The starting design was a 113-residue nanobody placed against a DRBM domain-containing protein from Trametes, which it met mainly through CDR2. All structures and outcomes were computed, so judgements of binding describe predicted interface quality and were not tested by experiment.

Target sequence: MPRYLVELNNYLQKQGQSSALGWTESQTGAGNNILWTMTCKLNGEVMGSATAHQKGAAKEEAARQTLVTLGLLAEGGSAQ

Starting design: QVQLVESGGGLVQPGRSLRLSCAASGYTGIIRSMAWYRQAPGKQRELVASIFSSGFSIYADSVKGRFTISRDNGKNTVYLQMNSLKPEDTAVYYCNVDLGKYWGQGTQVTVSS

This is the structural model for those sequences.
Amino acid sequence: MPRYLVELNNYLQKQGQSSALGWTESQTGAGNNILWTMTCKLNGEVMGSATAHQKGAAKEEAARQTLVTLGLLAEGGSAQ
Amino acid sequence: QVQLVESGGGLVQPGRSLRLSCAASGYTGIIRSMAWYRQAPGKQRELVASIFSSGFSIYADSVKGRFTISRDNGKNTVYLQMNSLKPEDTAVYYCNVDLGKYWGQGTQVTVSS
């Protein structure tokens, strides 16, 4: 199973750009209905952002979107 | 509709330089990403370099340190400065806008002695 956050981190290390990676987090809702929004940034450029009931799940989806934005992952996951 | 016009390809000797240009027209709003891909005969198209509106850029390992991607504010134009060219850089180079949404027709780069 792919782990998008691991793939993103590995790619950035190979590029020498690990220090460009930044995350912001926010939450909405109350009580048992809190939603987490995780936003991935590279040198301040928003690359991916996702909302989920678990912070880790939001971060994985934001990492997937970041890989798509970088052109490293095709939408839908298939090779040409 | 969006149109991409590439230029700057050609035949050069190893160790020489070329500069590719790609102008995008008909685009409404800010172009988020502009990129160069390349495809050699019998191989899959591969990312060479990408640049975002903020100036953040990435490069394939094989070109890092030799190629520089840049973009011109206001002209919607992306450039690829290719220094220290090697025979393995021989390919058709494609301009891409918006993560594979719009593609140019390609410009041939041939590096041969």
């Amino acid at each position: 199973m792919p782990r998008y956050l691991v793939e993103l981190n590995n790619y950035l290390q190979k590029q020498g750009q690990s220090s460009a990676l930044g995350w912001t987090e926010s939450q909405t809702g109350a009580g048992n209905n809190i939603l987490w929004t995780m936003t991935c940034k590279l040198n301040g450029e928003v690359m991916g952002s996702a909302t989920a009931h678990q912070k880790g799940a939001a971060k994985e989806e934001a990492a997937r979107q970041t890989l798509v934005t970088l052109g490293l992952l095709a939408e839908g996951g298939s090779a040409q | 509709q969006v149109q991409l016009v590439e230029s700057g390809g050609g035949l050069v000797q190893p160790g020489r330089s070329l500069r590719l240009s790609c102008a995008a027209s008909g685009y409404t709003g800010i172009i988020r990403s502009m990129a160069w891909y390349r495809q050699a005969p019998g191989k899959q198209r591969e990312l060479v370099a990408s640049i975002f509106s903020s100036g953040f850029s990435i490069y394939a390992d094989s070109v890092k340190g030799r190629f520089t991607i840049s973009r011109d504010n206001g002209k919607n134009t992306v450039y690829l400065q290719m220094n220290s060219l090697k025979p393995e850089d021989t390919a058709v180079y494609y301009c891409n806008v918006d993560l594979g949404k719009y593609w140019g027709q390609g410009t041939q780069v041939t590096v041969s002695s």

Residues are numbered sequentially along each chain, not by an antibody scheme. Binder F52 and F56 lay against a partly hydrophobic target surface, with I58 and L99 adding further packing. Binder R32 and S54 made polar contacts with target E45, while binder S57 and K64 hydrogen-bonded to target Q17 and Q15, respectively. Each step edited the best design so far, called the reference.

Step 1 was F56T+I58L+L99Y. Binder F56 had packed against target Q17, A20, L42 and N43, I58 against target Y11, and L99 against target T69. The variant scored below the reference and could not be placed reliably. Threonine probably covered too little of the surface under the ring, although the other edits may have contributed.

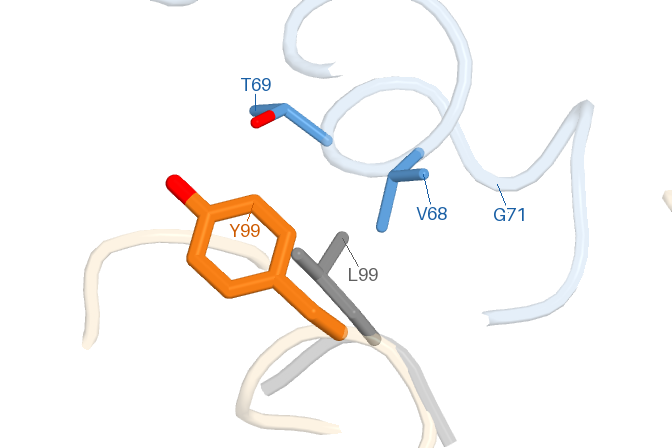
L99Y laid onto the earlier pose near target V68, T69 and G71, with the old side chain gray, the new one orange and target residues blue. The close-ups each come from a single predicted structure, whose polar contacts are dashed; some don't hold up in repeat predictions, and the text doesn't count them.

Step 2 made the single edit I58V, shortening the side chain that rested on target Y11. Predicted affinity was essentially unchanged, and the reference stayed. The valine met target L70 instead, and binder F56 exchanged target N43 for L70, so gains and losses may have balanced.

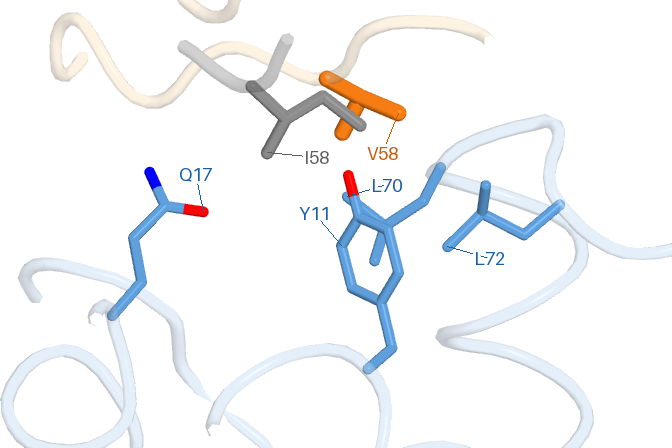
I58V beside target Y11, Q17, L70 and L72.

In step 3, S53N+I58V+L99T changed a serine that grazed target E45 and the residues resting on target Y11 and T69. This was a better predicted binder and became the reference. N53 remained marginal, V58 reached target Y11, L70 and L72, and T99 kept its packing on target T69 while hydrogen-bonding to that backbone. Among other shifts, binder L47 met target G71 and R32 bonded to the backbone of target M47. Threonine's hydroxyl and methyl plausibly suited this helix end, but its contribution was not isolated.

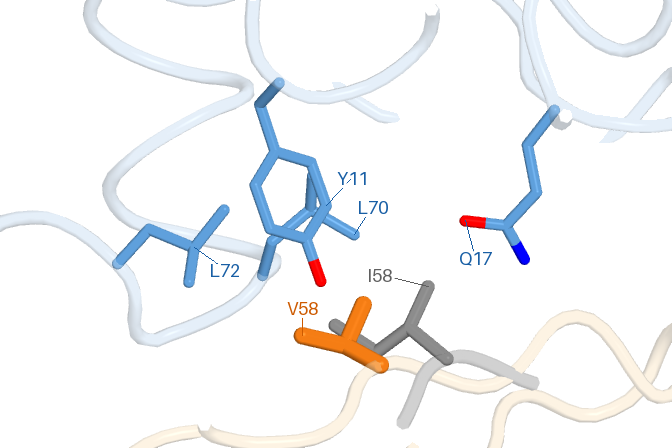
I58V with target Y11, Q17, L70 and L72.

Step 4 introduced R32Y+F52I+Y59D. R32 had bonded to the backbone of target V46 and M47, F52 had covered target M47, T69 and L70, and Y59 had brushed target Y11. Predicted affinity fell, and no dependable binding mode emerged. Losing arginine's hydrogen-bond donors or the flat ring at position 52 could each account for this.

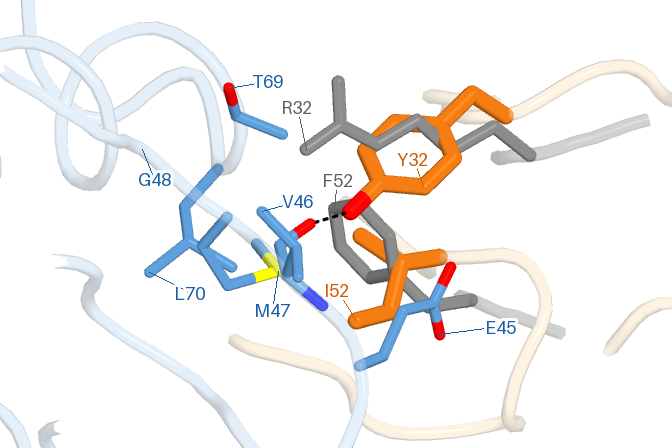
R32Y+F52I near target E45, V46, M47, G48, T69 and L70.

Step 5 combined S50R+S54G+F56H. S50 had lain at the edge of target L70, S54 had bonded to target E45 through both backbone and side chain, and F56 had contacted target L12, Q17, A20, L42 and L70. The variant scored far below the reference, with its placement uncertain. A missing hydroxyl, a more polar ring among leucines and a bulky new charge were all possible causes.

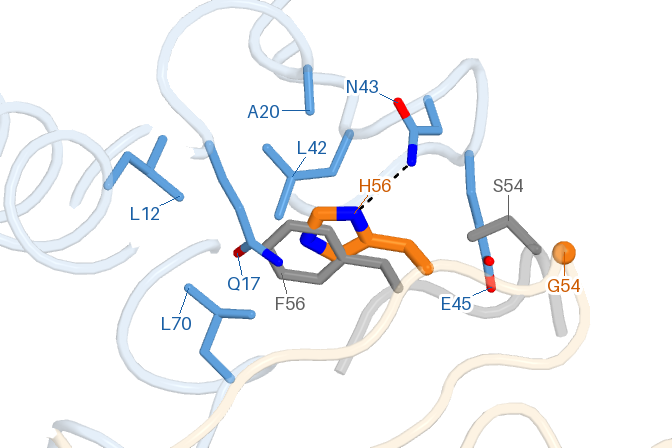
F56H+S54G among target L12, Q17, A20, L42, N43, E45 and L70.

Step 6 applied S50A+S57N+V58A. S50 had skimmed target L70, the S57 backbone had bonded to target Q17, and V58 had packed against target Y11, L70 and L72. Predicted affinity rose, and all three edits were carried forward. N57 kept the backbone bond, and both alanines made only light contact. Binder R32 regained its starting salt bridge with target E45 while losing its bond to target M47, binder L47 reached target L72, and F56 recovered target N43. Smaller side chains may have let the surrounding residues settle more favorably.

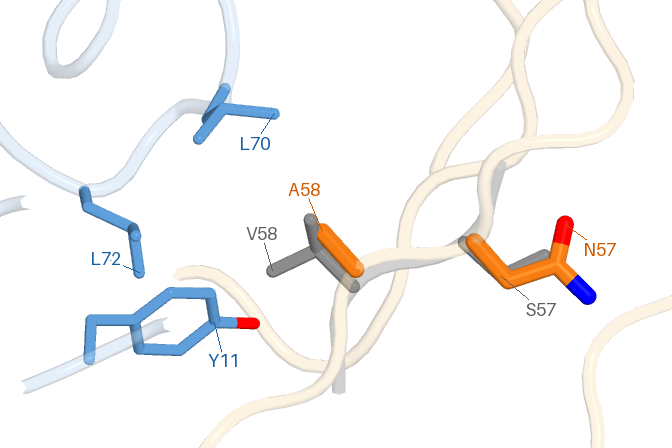
V58A+S57N with target Y11, L70 and L72.

In step 7, A50R+N53R+F56L replaced two residues in light contact with target L70 and E45, along with the ring seated among target L12, Q17, A20, L42, N43 and L70. The result was a far poorer predicted binder. R50 bonded to the backbone of target L70, but R53 found no steady partner, L56 reached only target L42 and M47, and binder S54 lost its backbone bond and packing with target E45. The new bond apparently could not offset these losses.

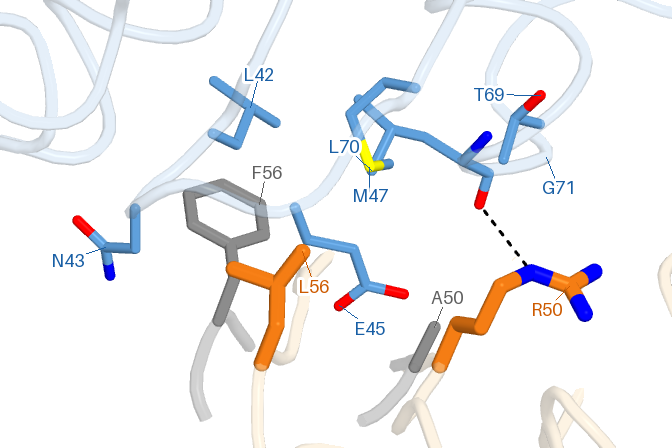
F56L+A50R near target L42, N43, E45, M47, T69, L70 and G71.

Step 8, A58V, restored valine where alanine had only grazed target Y11 and L70. It scored below the reference. Valine packed against target L70, but binder L47 lost target L72 and the binder Y59 backbone lost a bond to target Q15. This isolated a benefit of alanine in this background, and suggested that extra bulk held neighboring residues away from the target.

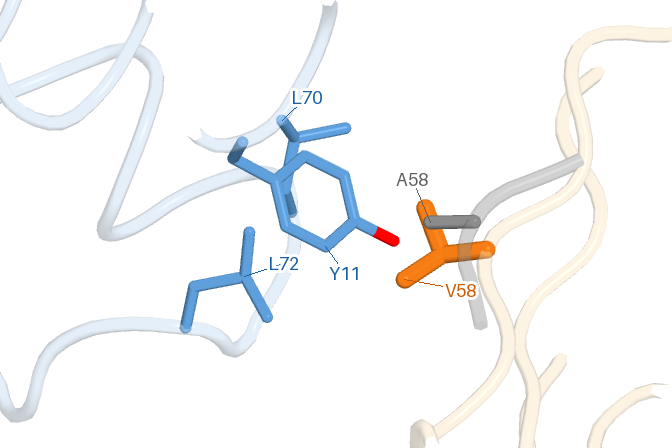
A58V beside target Y11, L70 and L72.

Step 9 was R32Y+A58I+Y59E. R32 had paired with target E45 and the V46 backbone, A58 had sat lightly by target Y11 and L70, and the Y59 backbone had bonded to target Y11 and Q15. The edits were predicted to destabilize the complex greatly, and no reliable pose remained. Removal of the salt bridge and crowding at position 58 were plausible contributors.

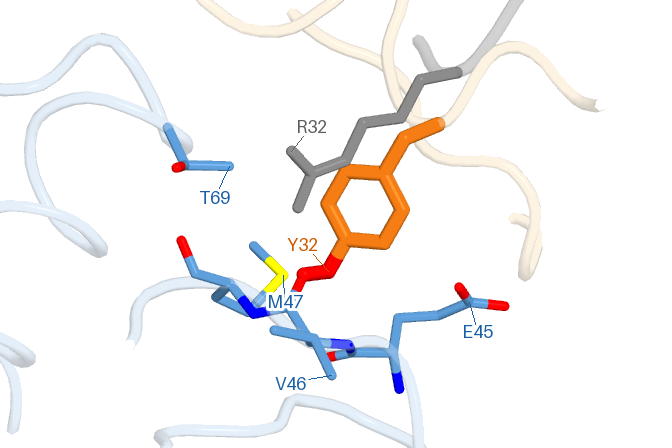
R32Y near target E45, V46, M47 and T69.

Step 10, G55V, added a side chain to a glycine at the fringe of target N43. Predicted affinity fell sharply, and the binder could not be positioned with confidence. So slight a contact did not explain the loss; the CDR2 turn may need a backbone conformation that glycine adopts easily and valine resists.

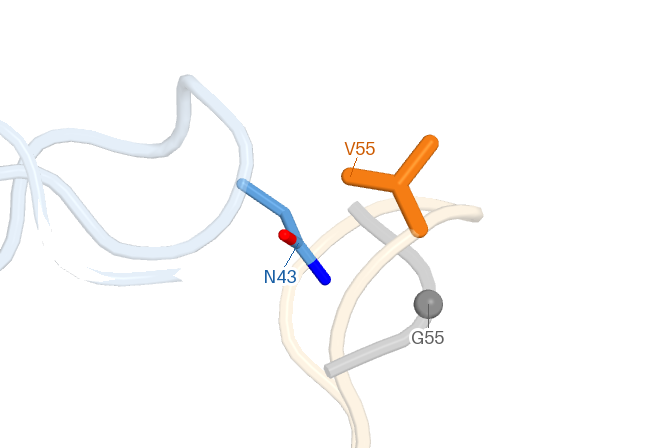
G55V beside target N43.

In step 11, N53G+S54A+F56D altered the residue brushing target E45, the serine bonded to it, and the ring lying among target L12, L42 and L70. The variant scored far below the reference and had no trustworthy pose. Alanine lacks the bonding hydroxyl and a carboxylate is costly to bury among leucines, so either edit could have been responsible.

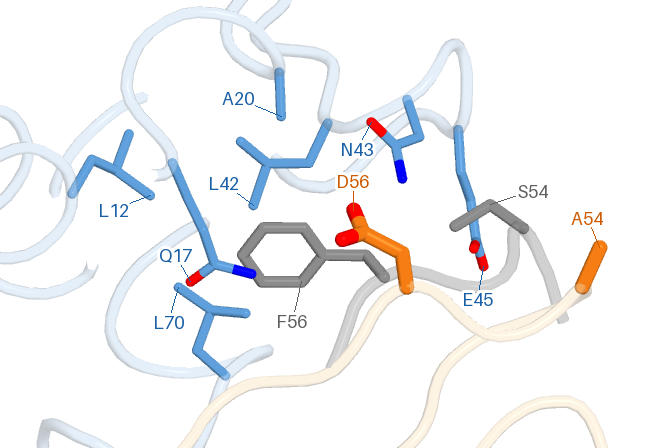
F56D+S54A laid onto the earlier pose, with target L12, Q17, A20, L42, N43, E45 and L70.

Step 12 introduced F52V+F56I+Y59W. F52 had covered target E45, M47, T69 and L70, F56 had occupied the adjacent leucine-rich patch, and Y59 had made backbone bonds to target Y11 and Q15. This was a much poorer predicted binder, with no settled placement. All three positions remained hydrophobic, which suggested that shape and size also mattered.

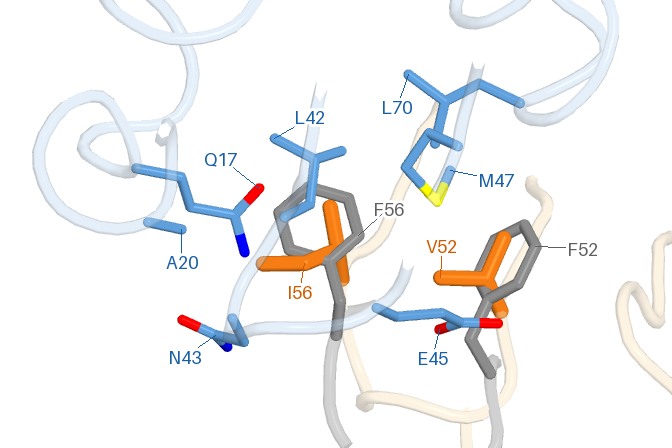
F56I+F52V among target Q17, A20, L42, N43, E45, M47 and L70.

Step 13, F52Y, added a hydroxyl to the ring lying on target E45, M47, T69 and L70. Predicted affinity dropped steeply, and the pose became uncertain. The site probably offered that hydroxyl too little room, or no partner to compensate for burying it.

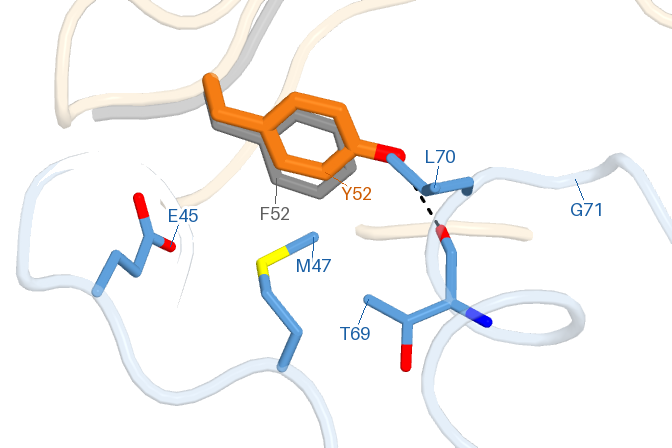
F52Y near target E45, M47, T69, L70 and G71.

Step 14 made F56L alone, replacing the ring that contacted target L12, Q17, A20, L42, N43 and L70. It was predicted to destabilize the complex severely, leaving no reliable contacts to inspect. Leucine presumably could not span the patch as phenylalanine did, consistent with every earlier variant that lacked F56.

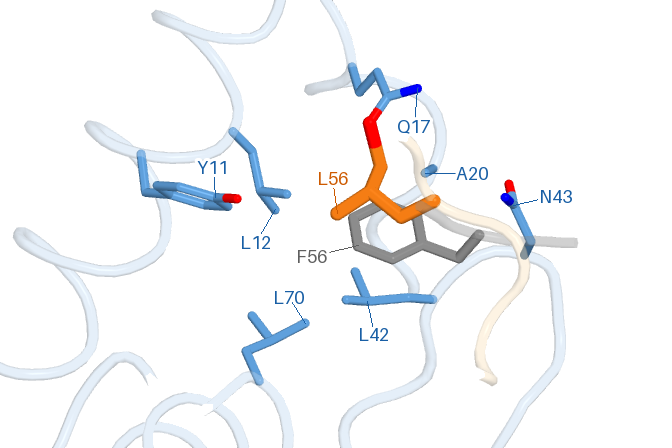
F56L among target Y11, L12, Q17, A20, L42, N43 and L70.

Step 15, N57I, changed a residue that bonded to target Q17 through its backbone. The variant scored above the reference and replaced it. I57 kept the same bond and nothing else shifted, so the contacts did not explain the gain. Isoleucine's preference for an extended backbone may have steadied this part of CDR2.

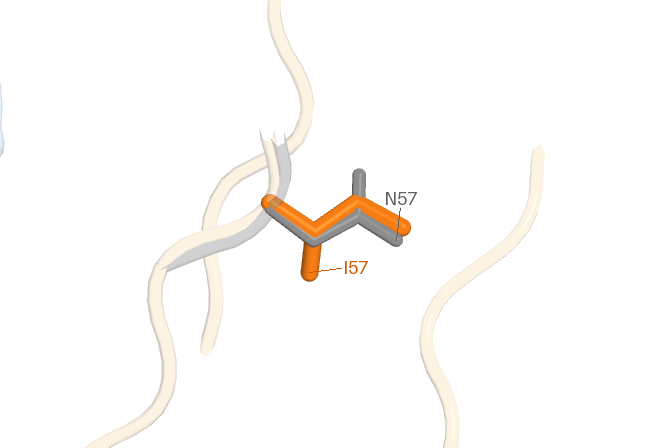
N57I, with no target residue close enough to be drawn.

Step 16 combined I30S+A58I+D98G. Binder I30 and D98 had no steady target partners, and A58 had lightly touched target Y11 and L70. Predicted affinity fell a long way, and the binding mode was unresolved. Bulk at position 58 fitted the lesson of step 8, but the other edits could also have disturbed CDR1 or CDR3.

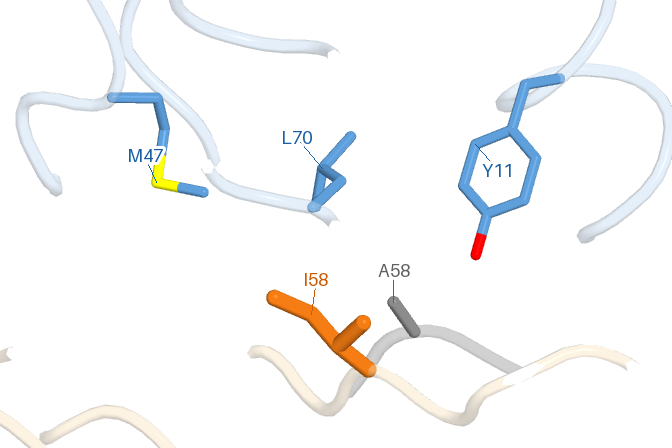
A58I beside target Y11, M47 and L70.

Step 17, G55Y, placed a ring at the glycine bordering target N43. It was a poorer predicted binder and was not kept. Y55 still only grazed target N43, although binder S54 now packed against that residue. The loss was smaller than with valine, pointing to backbone preference more than size as the likely constraint.

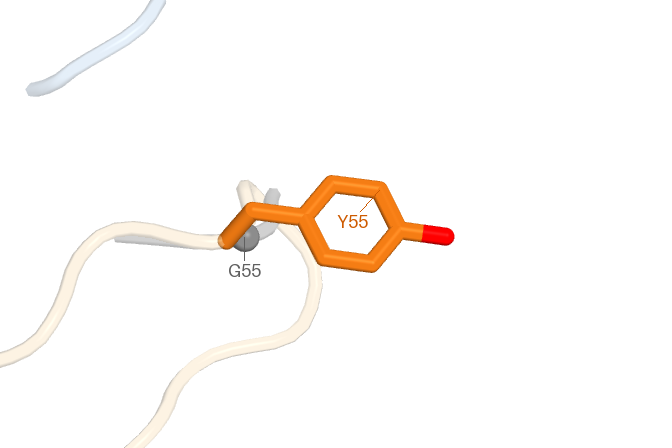
G55Y, with no target residue near enough to be shown.

The best design was the one from step 15. It carried S50A+S53N+S57I+I58A+L99T relative to the start, scored far above it, and had a confidently predicted interface.

Final design: QVQLVESGGGLVQPGRSLRLSCAASGYTGIIRSMAWYRQAPGKQRELVAAIFNSGFIAYADSVKGRFTISRDNGKNTVYLQMNSLKPEDTAVYYCNVDTGKYWGQGTQVTVSS

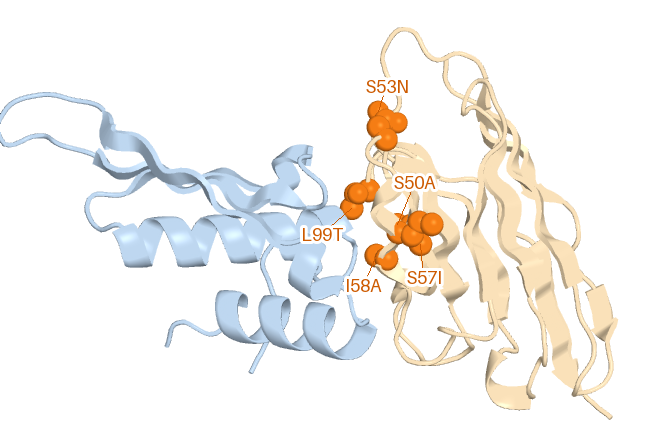
The final complex, with the target pale blue, the binder pale orange and side chains that differ from the start as orange spheres.

Overall, the predictions favored phenylalanine at binder position 52, against target M47, T69 and L70, and at position 56, across the patch around target L12, A20 and L42. Beside these rings, the favored design used R32 and S54 to engage target E45, and T99 to pack against and bond to target T69, though none of these three was varied alone. Binder L47 covered target G71 and L72, while binder Y59, D61 and K64 hydrogen-bonded to target Q15. Single edits supported glycine at binder position 55, isoleucine over asparagine at 57, and alanine over valine at 58. The predictions disfavored a hydroxyl on ring 52, a smaller or more polar residue at 56, and added bulk at 55 or 58. Arginine at 50 and replacement of R32, S54 or Y59 also appeared only in poorer predicted binders, although always alongside other edits.